# Designing a nanobody against a SoxY domain

The surface covered by this nanobody was a stretch of β-strands and neighbouring loops, with hydrophobic side chains lying among charged ones. It belonged to an Ig-like SoxY domain-containing protein from Hyphomicrobiales, of which the sequence below may be just one domain.

Target: MLRRMMLRGPMLAAVALAGAAQAAEGMVFGCMPLRAKGEQQIEAYIDGFVPGDYPPSKIESIRVLARFGADVYEFFPEHVKQIELSGGALRIHLLQPLSAGAVAEMRIEGNLAAKKGGEAPMQVWLRNERREARGDVRCTIE

Starting nanobody: QVQLQESGGGLVQPGGSLRLSCAASGTLARINLVGWYRQAPGKERELVASIRLGGSTIYAESVEGRFTISRDNVKNTLYLQMNSLKPEDTAMYYCRDIFGSSWGQGTQVTVSS

This is the structural model for those sequences.
């Protein structure tokens, strides 16, 4: 888990300049599967780090653990291609290289809650060479 | 890195109850997503319950309504209350950071008539 320790490291230059302030404390972004009956769905867990105060201006260090049938996919921060956050609208795009040039792709989209601690539904999509699947998660920043 | 230690397993009759505990070696509140898994003999490990820092939970369908996960960030302990136990709940139970990389020794739950 050295990467989790390093997540606080990438901001050291800025944090060092703000060393007398408590602005380096952040919040956690977290998502869990919504229970859906009768449907084939991805079960996805997502976490990330939110520097500063609510409302967030960015989300960093995204990790995803997703289950799709018997398959388990893990996405780490290096798999993040893009994070868009504007006016509470959030879009995350991840690509994980697999063998032989194949990839697993995930997208996470939705709107953050109006206030800290509020739950927000979001949609997730997973695609690989053989199939595509969707799921719903509920996300908070706390 | 916070370490998690399972306890509270045992032998119980069908229909009985058992409460598992998971003690954190440090600050449990630093783990956003934490859960209980189980592994029955000859089967793959499965997630049975999870809880995030804000208190929201999700359960495997096989245990919903019977098991309750909770976390006490003051006592740095995660719990699994298991009610209406069935023989198919027999397994080694583990607690873990959902995004963690290692497993503890687990605690055995055996439900037999």

All structures and effects on binding came from computation and are best read as informed guesses, not measurements. Residues are numbered sequentially along each chain, without an antibody numbering scheme. Every mutation was made in the binder, and each candidate was compared with the best design so far, called the working design.

## 1. Positions 33 and 53

With leucine 33 mutated to proline and leucine 53 to valine, the candidate was predicted to perform far worse than the starting design. Leu33, in CDR1, had rested against the target's Met32 and Tyr45, and Leu53, in CDR2, against its Val28. No reliable complex emerged. Both replacements have shorter reach, and proline also constrains the backbone, so either could have been responsible.

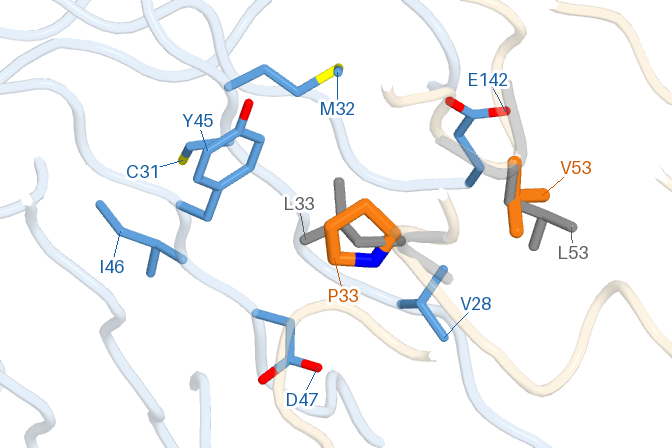
Leucine 33 to proline and leucine 53 to valine, overlaid on the earlier pose near target Val28, Met32 and Tyr45, with old side chains gray, new ones orange and target residues blue. In every panel, a dashed line is a polar contact in that particular model; the description keeps to bonds found in a majority of the models.

## 2. Position 58

Mutating isoleucine 58 to asparagine appeared to raise the computed affinity greatly. This CDR2 isoleucine had lain against the target's Met32, Pro33, Arg35 and Tyr45. Asparagine kept the Pro33 contact and formed a hydrogen bond to Tyr45. An amide may have suited this partly polar patch better than a branched hydrocarbon did. The candidate became the working design.

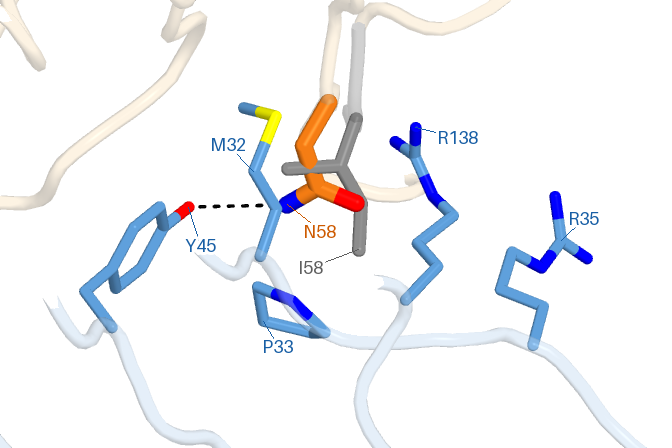
Isoleucine 58 to asparagine, beside target Met32, Pro33, Arg35 and Tyr45.

## 3. Position 99

When phenylalanine 99 was changed to glutamate, the modelled grip on the target loosened sharply. The CDR3 ring had nestled among the target's Tyr45, Ile46, Asp47, Arg63, Val64 and Leu65, and without it the binder found no dependable pose. Although glutamate might have paired with Arg63, it probably sacrificed hydrophobic packing and brought a like charge close to Asp47.

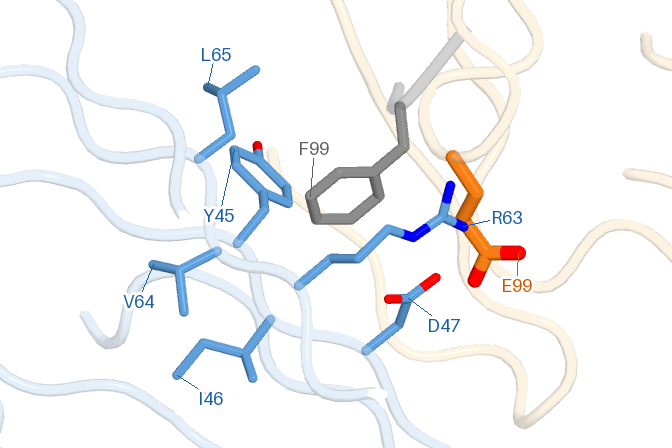
Phenylalanine 99 to glutamate, overlaid on the earlier pose near target Tyr45, Asp47, Arg63 and Leu65.

## 4. Position 32

In the computational screen, asparagine 32 to leucine was predicted to weaken binding greatly. The binder's Asn32, in CDR1, had touched the target's Val28 and hydrogen-bonded to the backbone of its Phe29. The mutant could not be placed with confidence. Leucine is similar in size but nonpolar, which suggested that this site preferred a polar group.

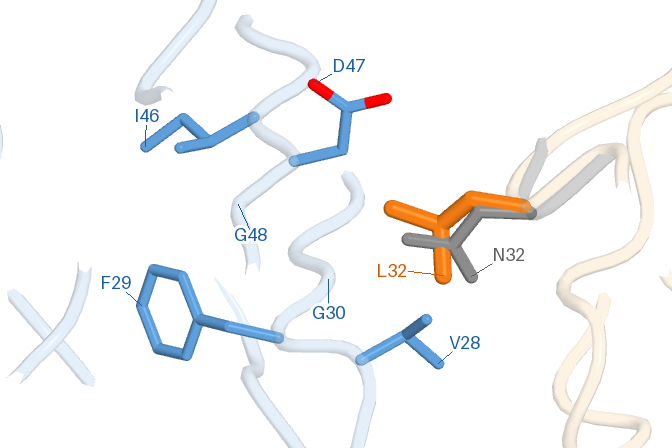
Asparagine 32 to leucine, overlaid on the earlier pose near target Val28, Phe29 and Asp47.

## 5. Position 33

Leucine 33 to glutamine yielded a binder predicted to be about equivalent to the working design. Packing against the target's Met32 and Tyr45 gave way to hydrogen bonds with its Asp47 and the backbone of Cys31 and Ile46. The binder's Asn32 switched its hydrogen bond from Phe29 to Asp47, its Phe99 backbone bonded to Arg63, and its Ser50 stopped packing against Tyr45. Gains and losses seemingly cancelled, and the mutation was not kept.

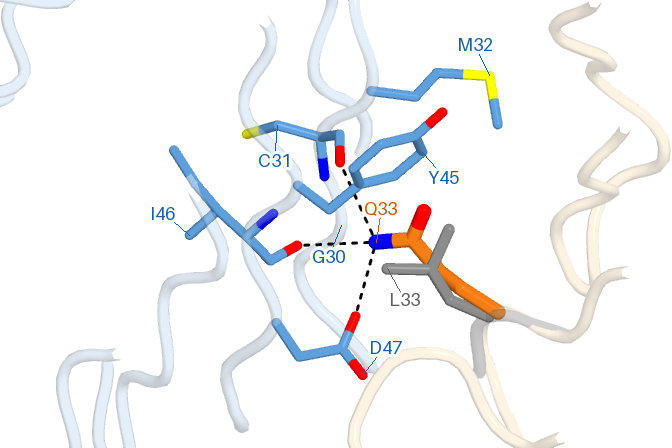
Leucine 33 to glutamine, among target Cys31, Met32, Tyr45, Ile46 and Asp47.

## 6. Positions 52 and 54

Pairing arginine 52 to valine with glycine 54 to asparagine gave a candidate expected to fall far behind the working design. In CDR2, Arg52 had lain across the target's Gly30 and Met32, hydrogen-bonded to Thr140 and formed a salt bridge with Glu142. Valine retained only Met32, while Asn54 pressed against Glu142, which glycine had merely grazed.

The binder's Ser50 also lost its hold on Tyr45, and its Asn32 lost the bond to Phe29. The cost may therefore have come partly from disturbing the neighbours, and it could not be assigned to one mutation.

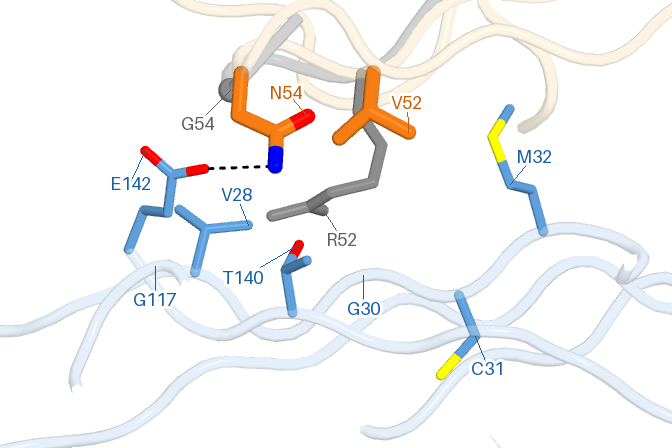
Arginine 52 to valine and glycine 54 to asparagine, near target Gly30, Met32, Thr140 and Glu142.

## 7. Positions 51 and 99

The variant combining isoleucine 51 to leucine with phenylalanine 99 to leucine performed far worse in the prediction. Ile51, in CDR2, had only brushed the target's Met32, whereas Phe99 had filled the site between its Tyr45 and Arg63. No trustworthy pose resulted. Leucine may have been a poor substitute for a flat ring, but the change at 51 could equally have unsettled the binder.

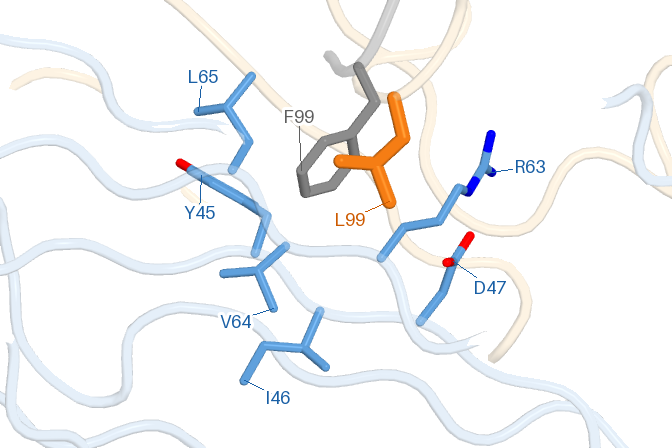
Phenylalanine 99 to leucine, among target Tyr45, Ile46, Arg63 and Leu65.

## 8. Positions 57 and 99

With threonine 57 changed to isoleucine and phenylalanine 99 to glutamate, the predicted affinity was far lower. Thr57, in CDR2, had bonded through its backbone to the target's Arg138. The complex was again too uncertain to interpret. Glutamate at 99 had done such damage alone, so little could be learned about position 57.

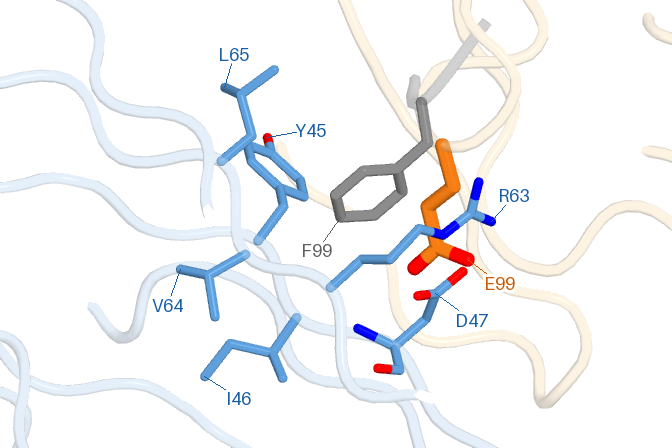
Phenylalanine 99 to glutamate, overlaid on the earlier pose near target Tyr45, Asp47 and Arg63.

## 9. Position 58

Changing asparagine 58 to tryptophan loosened the computed grip considerably. Tryptophan still touched the target's Pro33, but it packed against Tyr45 where asparagine had made a hydrogen bond. The bulky double ring may have fitted poorly here, although the contacts alone did not explain so large a loss.

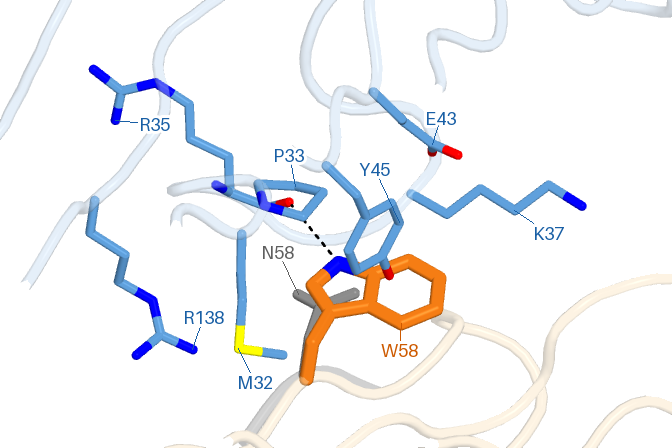
Asparagine 58 to tryptophan, beside target Pro33, Arg35 and Tyr45.

## 10. Position 32

Asparagine 32 to tyrosine was predicted to weaken binding severely. The ring kept contact with the target's Val28 and reached Gly30, Cys31 and Asp47, but the Phe29 bond disappeared and the binder shifted. Its Arg52 and Asp97 gained salt bridges to the target's Glu119 and Arg63, respectively, and its Leu53 settled against Val28.

Meanwhile, the binder's Ser50 and framework Leu47 let go of Tyr45. The new contacts apparently could not repay that loss. Together with the leucine result, this suggested that position 32 needed a side chain both compact and polar.

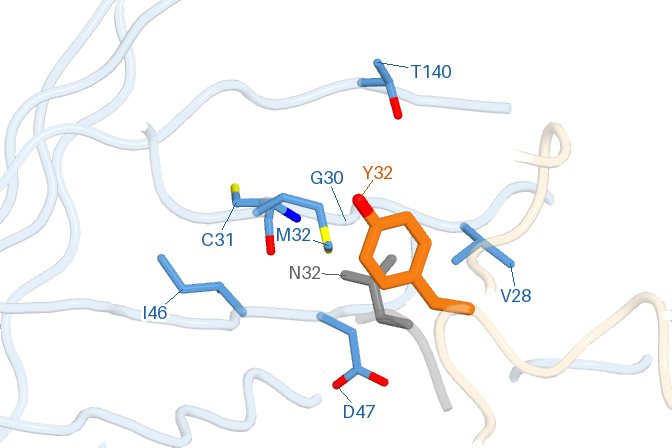
Asparagine 32 to tyrosine, near target Val28, Gly30, Cys31 and Asp47.

## 11. Positions 51 and 54

Isoleucine 51 to leucine, applied with glycine 54 to histidine, yielded a far looser binder in the model. The original residues had made only glancing contact with the target's Met32 and Glu142, respectively, yet no credible pose remained. Lost contacts offered little explanation, and a change in the shape of CDR2 was one possibility. Leucine at 51 had now appeared in two poorly ranked candidates, though never alone.

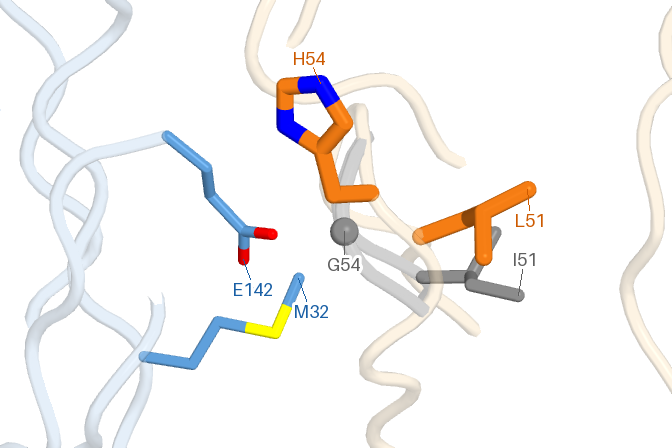
Isoleucine 51 to leucine and glycine 54 to histidine, near target Met32 and Glu142.

## 12. Positions 33 and 52

With leucine 33 changed to phenylalanine and arginine 52 to serine, the candidate was expected to come out ahead of the working design. Phe33 preserved the packing against the target's Met32 and Tyr45 and extended it to Gly30 and Cys31. Ser52 made no lasting contact, surrendering the Glu142 salt bridge and the arginine's other interactions. Hydrogen bonds from the binder's Asn32 to Phe29 and Asn58 to Tyr45 also disappeared.

The ring plausibly covered strand surface that the arginine had vacated around Gly30, but neither mutation was tested alone. Both were carried into the working design.

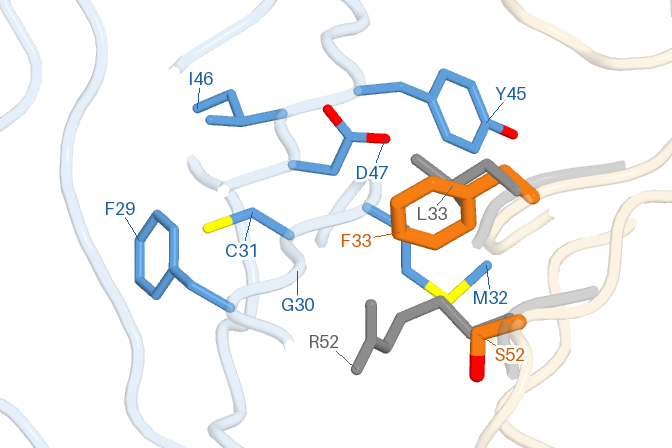
Leucine 33 to phenylalanine and arginine 52 to serine, with target Gly30, Cys31, Met32 and Tyr45.

## 13. Positions 54 and 58

The variant carrying glycine 54 to asparagine and asparagine 58 to aspartate was predicted to perform on par with the working design. Asn54 packed against and hydrogen-bonded to the target's Glu142. Asn58 had by now only skimmed its patch, whereas aspartate leaned on the target's Pro33 and formed a salt bridge with Arg35. Such polar pairings may gain little over contact with water. Neither mutation was retained.

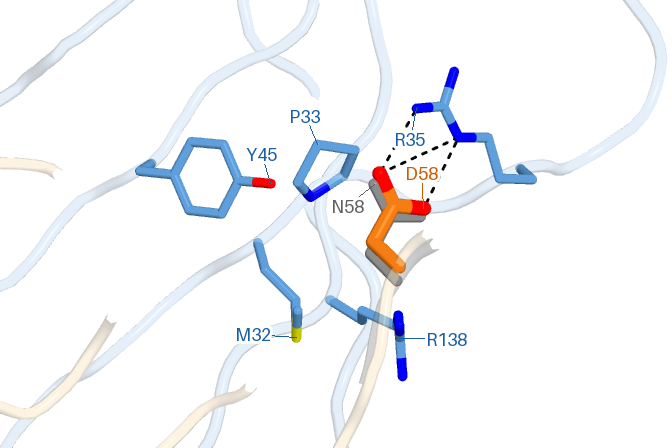
Asparagine 58 to aspartate, beside target Pro33, Arg35 and Tyr45.

## 14. Position 59

After mutation of tyrosine 59 to methionine, the computed affinity seemed about the same. The backbone of this CDR2 residue had hydrogen-bonded to the target's Arg35, which methionine scarcely reached. The binder's Asn58, however, regained its bond to Tyr45, perhaps in compensation. Tyrosine stayed in place.

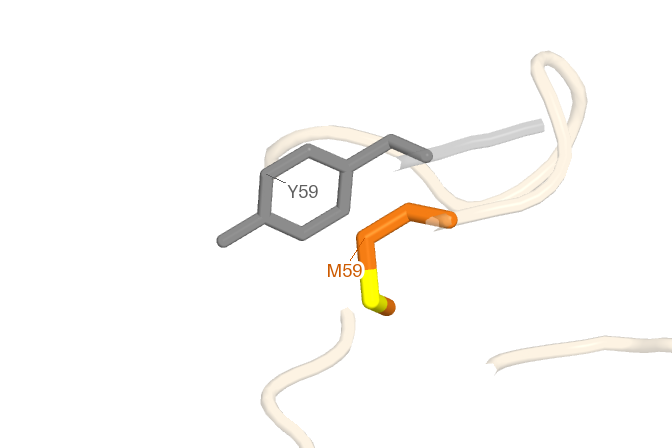
Tyrosine 59 to methionine, with no target residue close enough to be drawn.

## 15. Position 58

With asparagine 58 changed to phenylalanine, the modelled grip neither tightened nor loosened appreciably. The ring replaced light contacts with packing against the target's Pro33, Arg35 and Ala36, while the binder's Asn32 and Phe33 both gained contact with Asp47. In this background, then, position 58 tolerated a hydrophobic ring, so polarity alone probably did not explain asparagine's earlier advantage. The working design was unchanged.

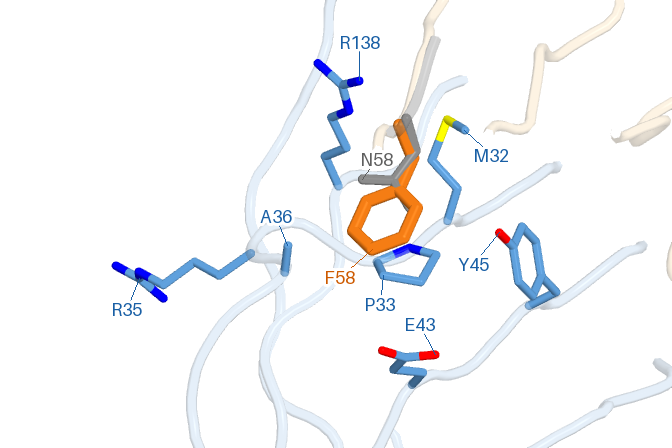
Asparagine 58 to phenylalanine, beside target Pro33, Arg35 and Ala36.

## 16. Position 54

Glycine 54 to asparagine, on its own, was predicted to leave binding essentially unchanged. Where glycine had hardly met the target, asparagine lay against Glu142 and hydrogen-bonded to it and to Thr140. The mutation brought no clear benefit and was set aside. Its neutrality cast suspicion on valine 52 in candidate 6, although the background had since changed.

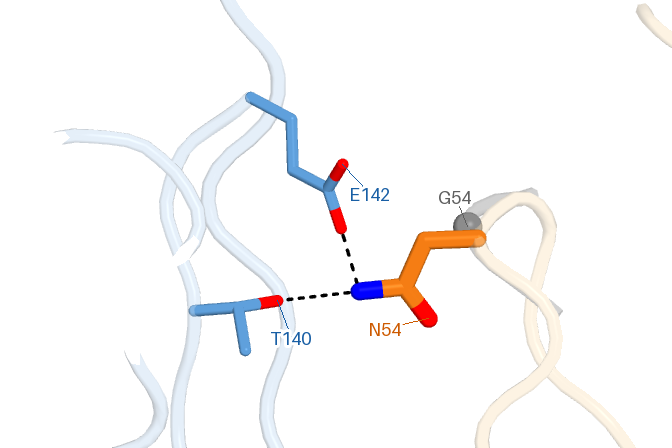
Glycine 54 to asparagine, beside target Thr140 and Glu142.

## The final design and the target's preferences

The best design was candidate 12, which carried isoleucine 58 to asparagine, leucine 33 to phenylalanine and arginine 52 to serine. It was predicted to bind far better than the starting nanobody, with a confidently modelled interface.

Final nanobody: QVQLQESGGGLVQPGGSLRLSCAASGTLARINFVGWYRQAPGKERELVASISLGGSTNYAESVEGRFTISRDNVKNTLYLQMNSLKPEDTAMYYCRDIFGSSWGQGTQVTVSS

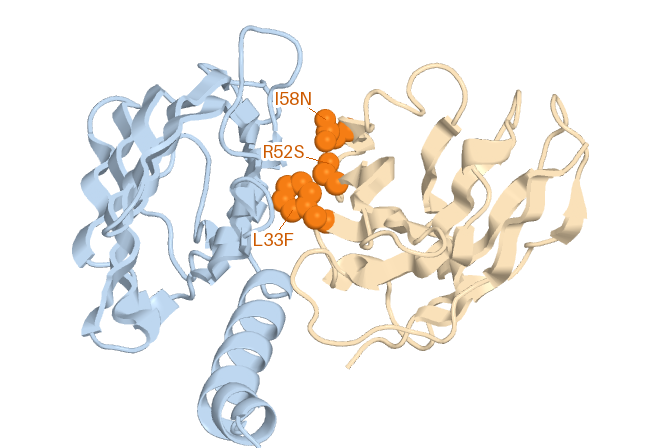
The whole final complex, with the target pale blue, the binder pale orange and side chains that differ from the start as orange spheres.

The predictions favored an interface centred on the target's Tyr45, surrounded by the binder's Phe33, Leu47, Ser50, Ile98 and Phe99, with Ser50 supplying a hydrogen bond. The backbones of binder Thr57 and Tyr59 met the target's Arg138 and Arg35 alongside it.

They favored phenylalanine at binder position 99, a compact polar asparagine at 32, and phenylalanine at 33 paired with serine at 52. At 58, asparagine ranked well above isoleucine and tryptophan, while phenylalanine, or aspartate accompanied by Asn54, matched it in the final background.

The predictions argued against glutamate at 99, leucine or tyrosine at 32, and changes that pulled the binder away from Tyr45. Proline at 33, leucine at 51 or 99, valine at 52 or 53 and histidine at 54 remained suspect, having been tried only in pairs. Extra polar contacts with the target's Arg35, Thr140 and Glu142 offered little predicted gain.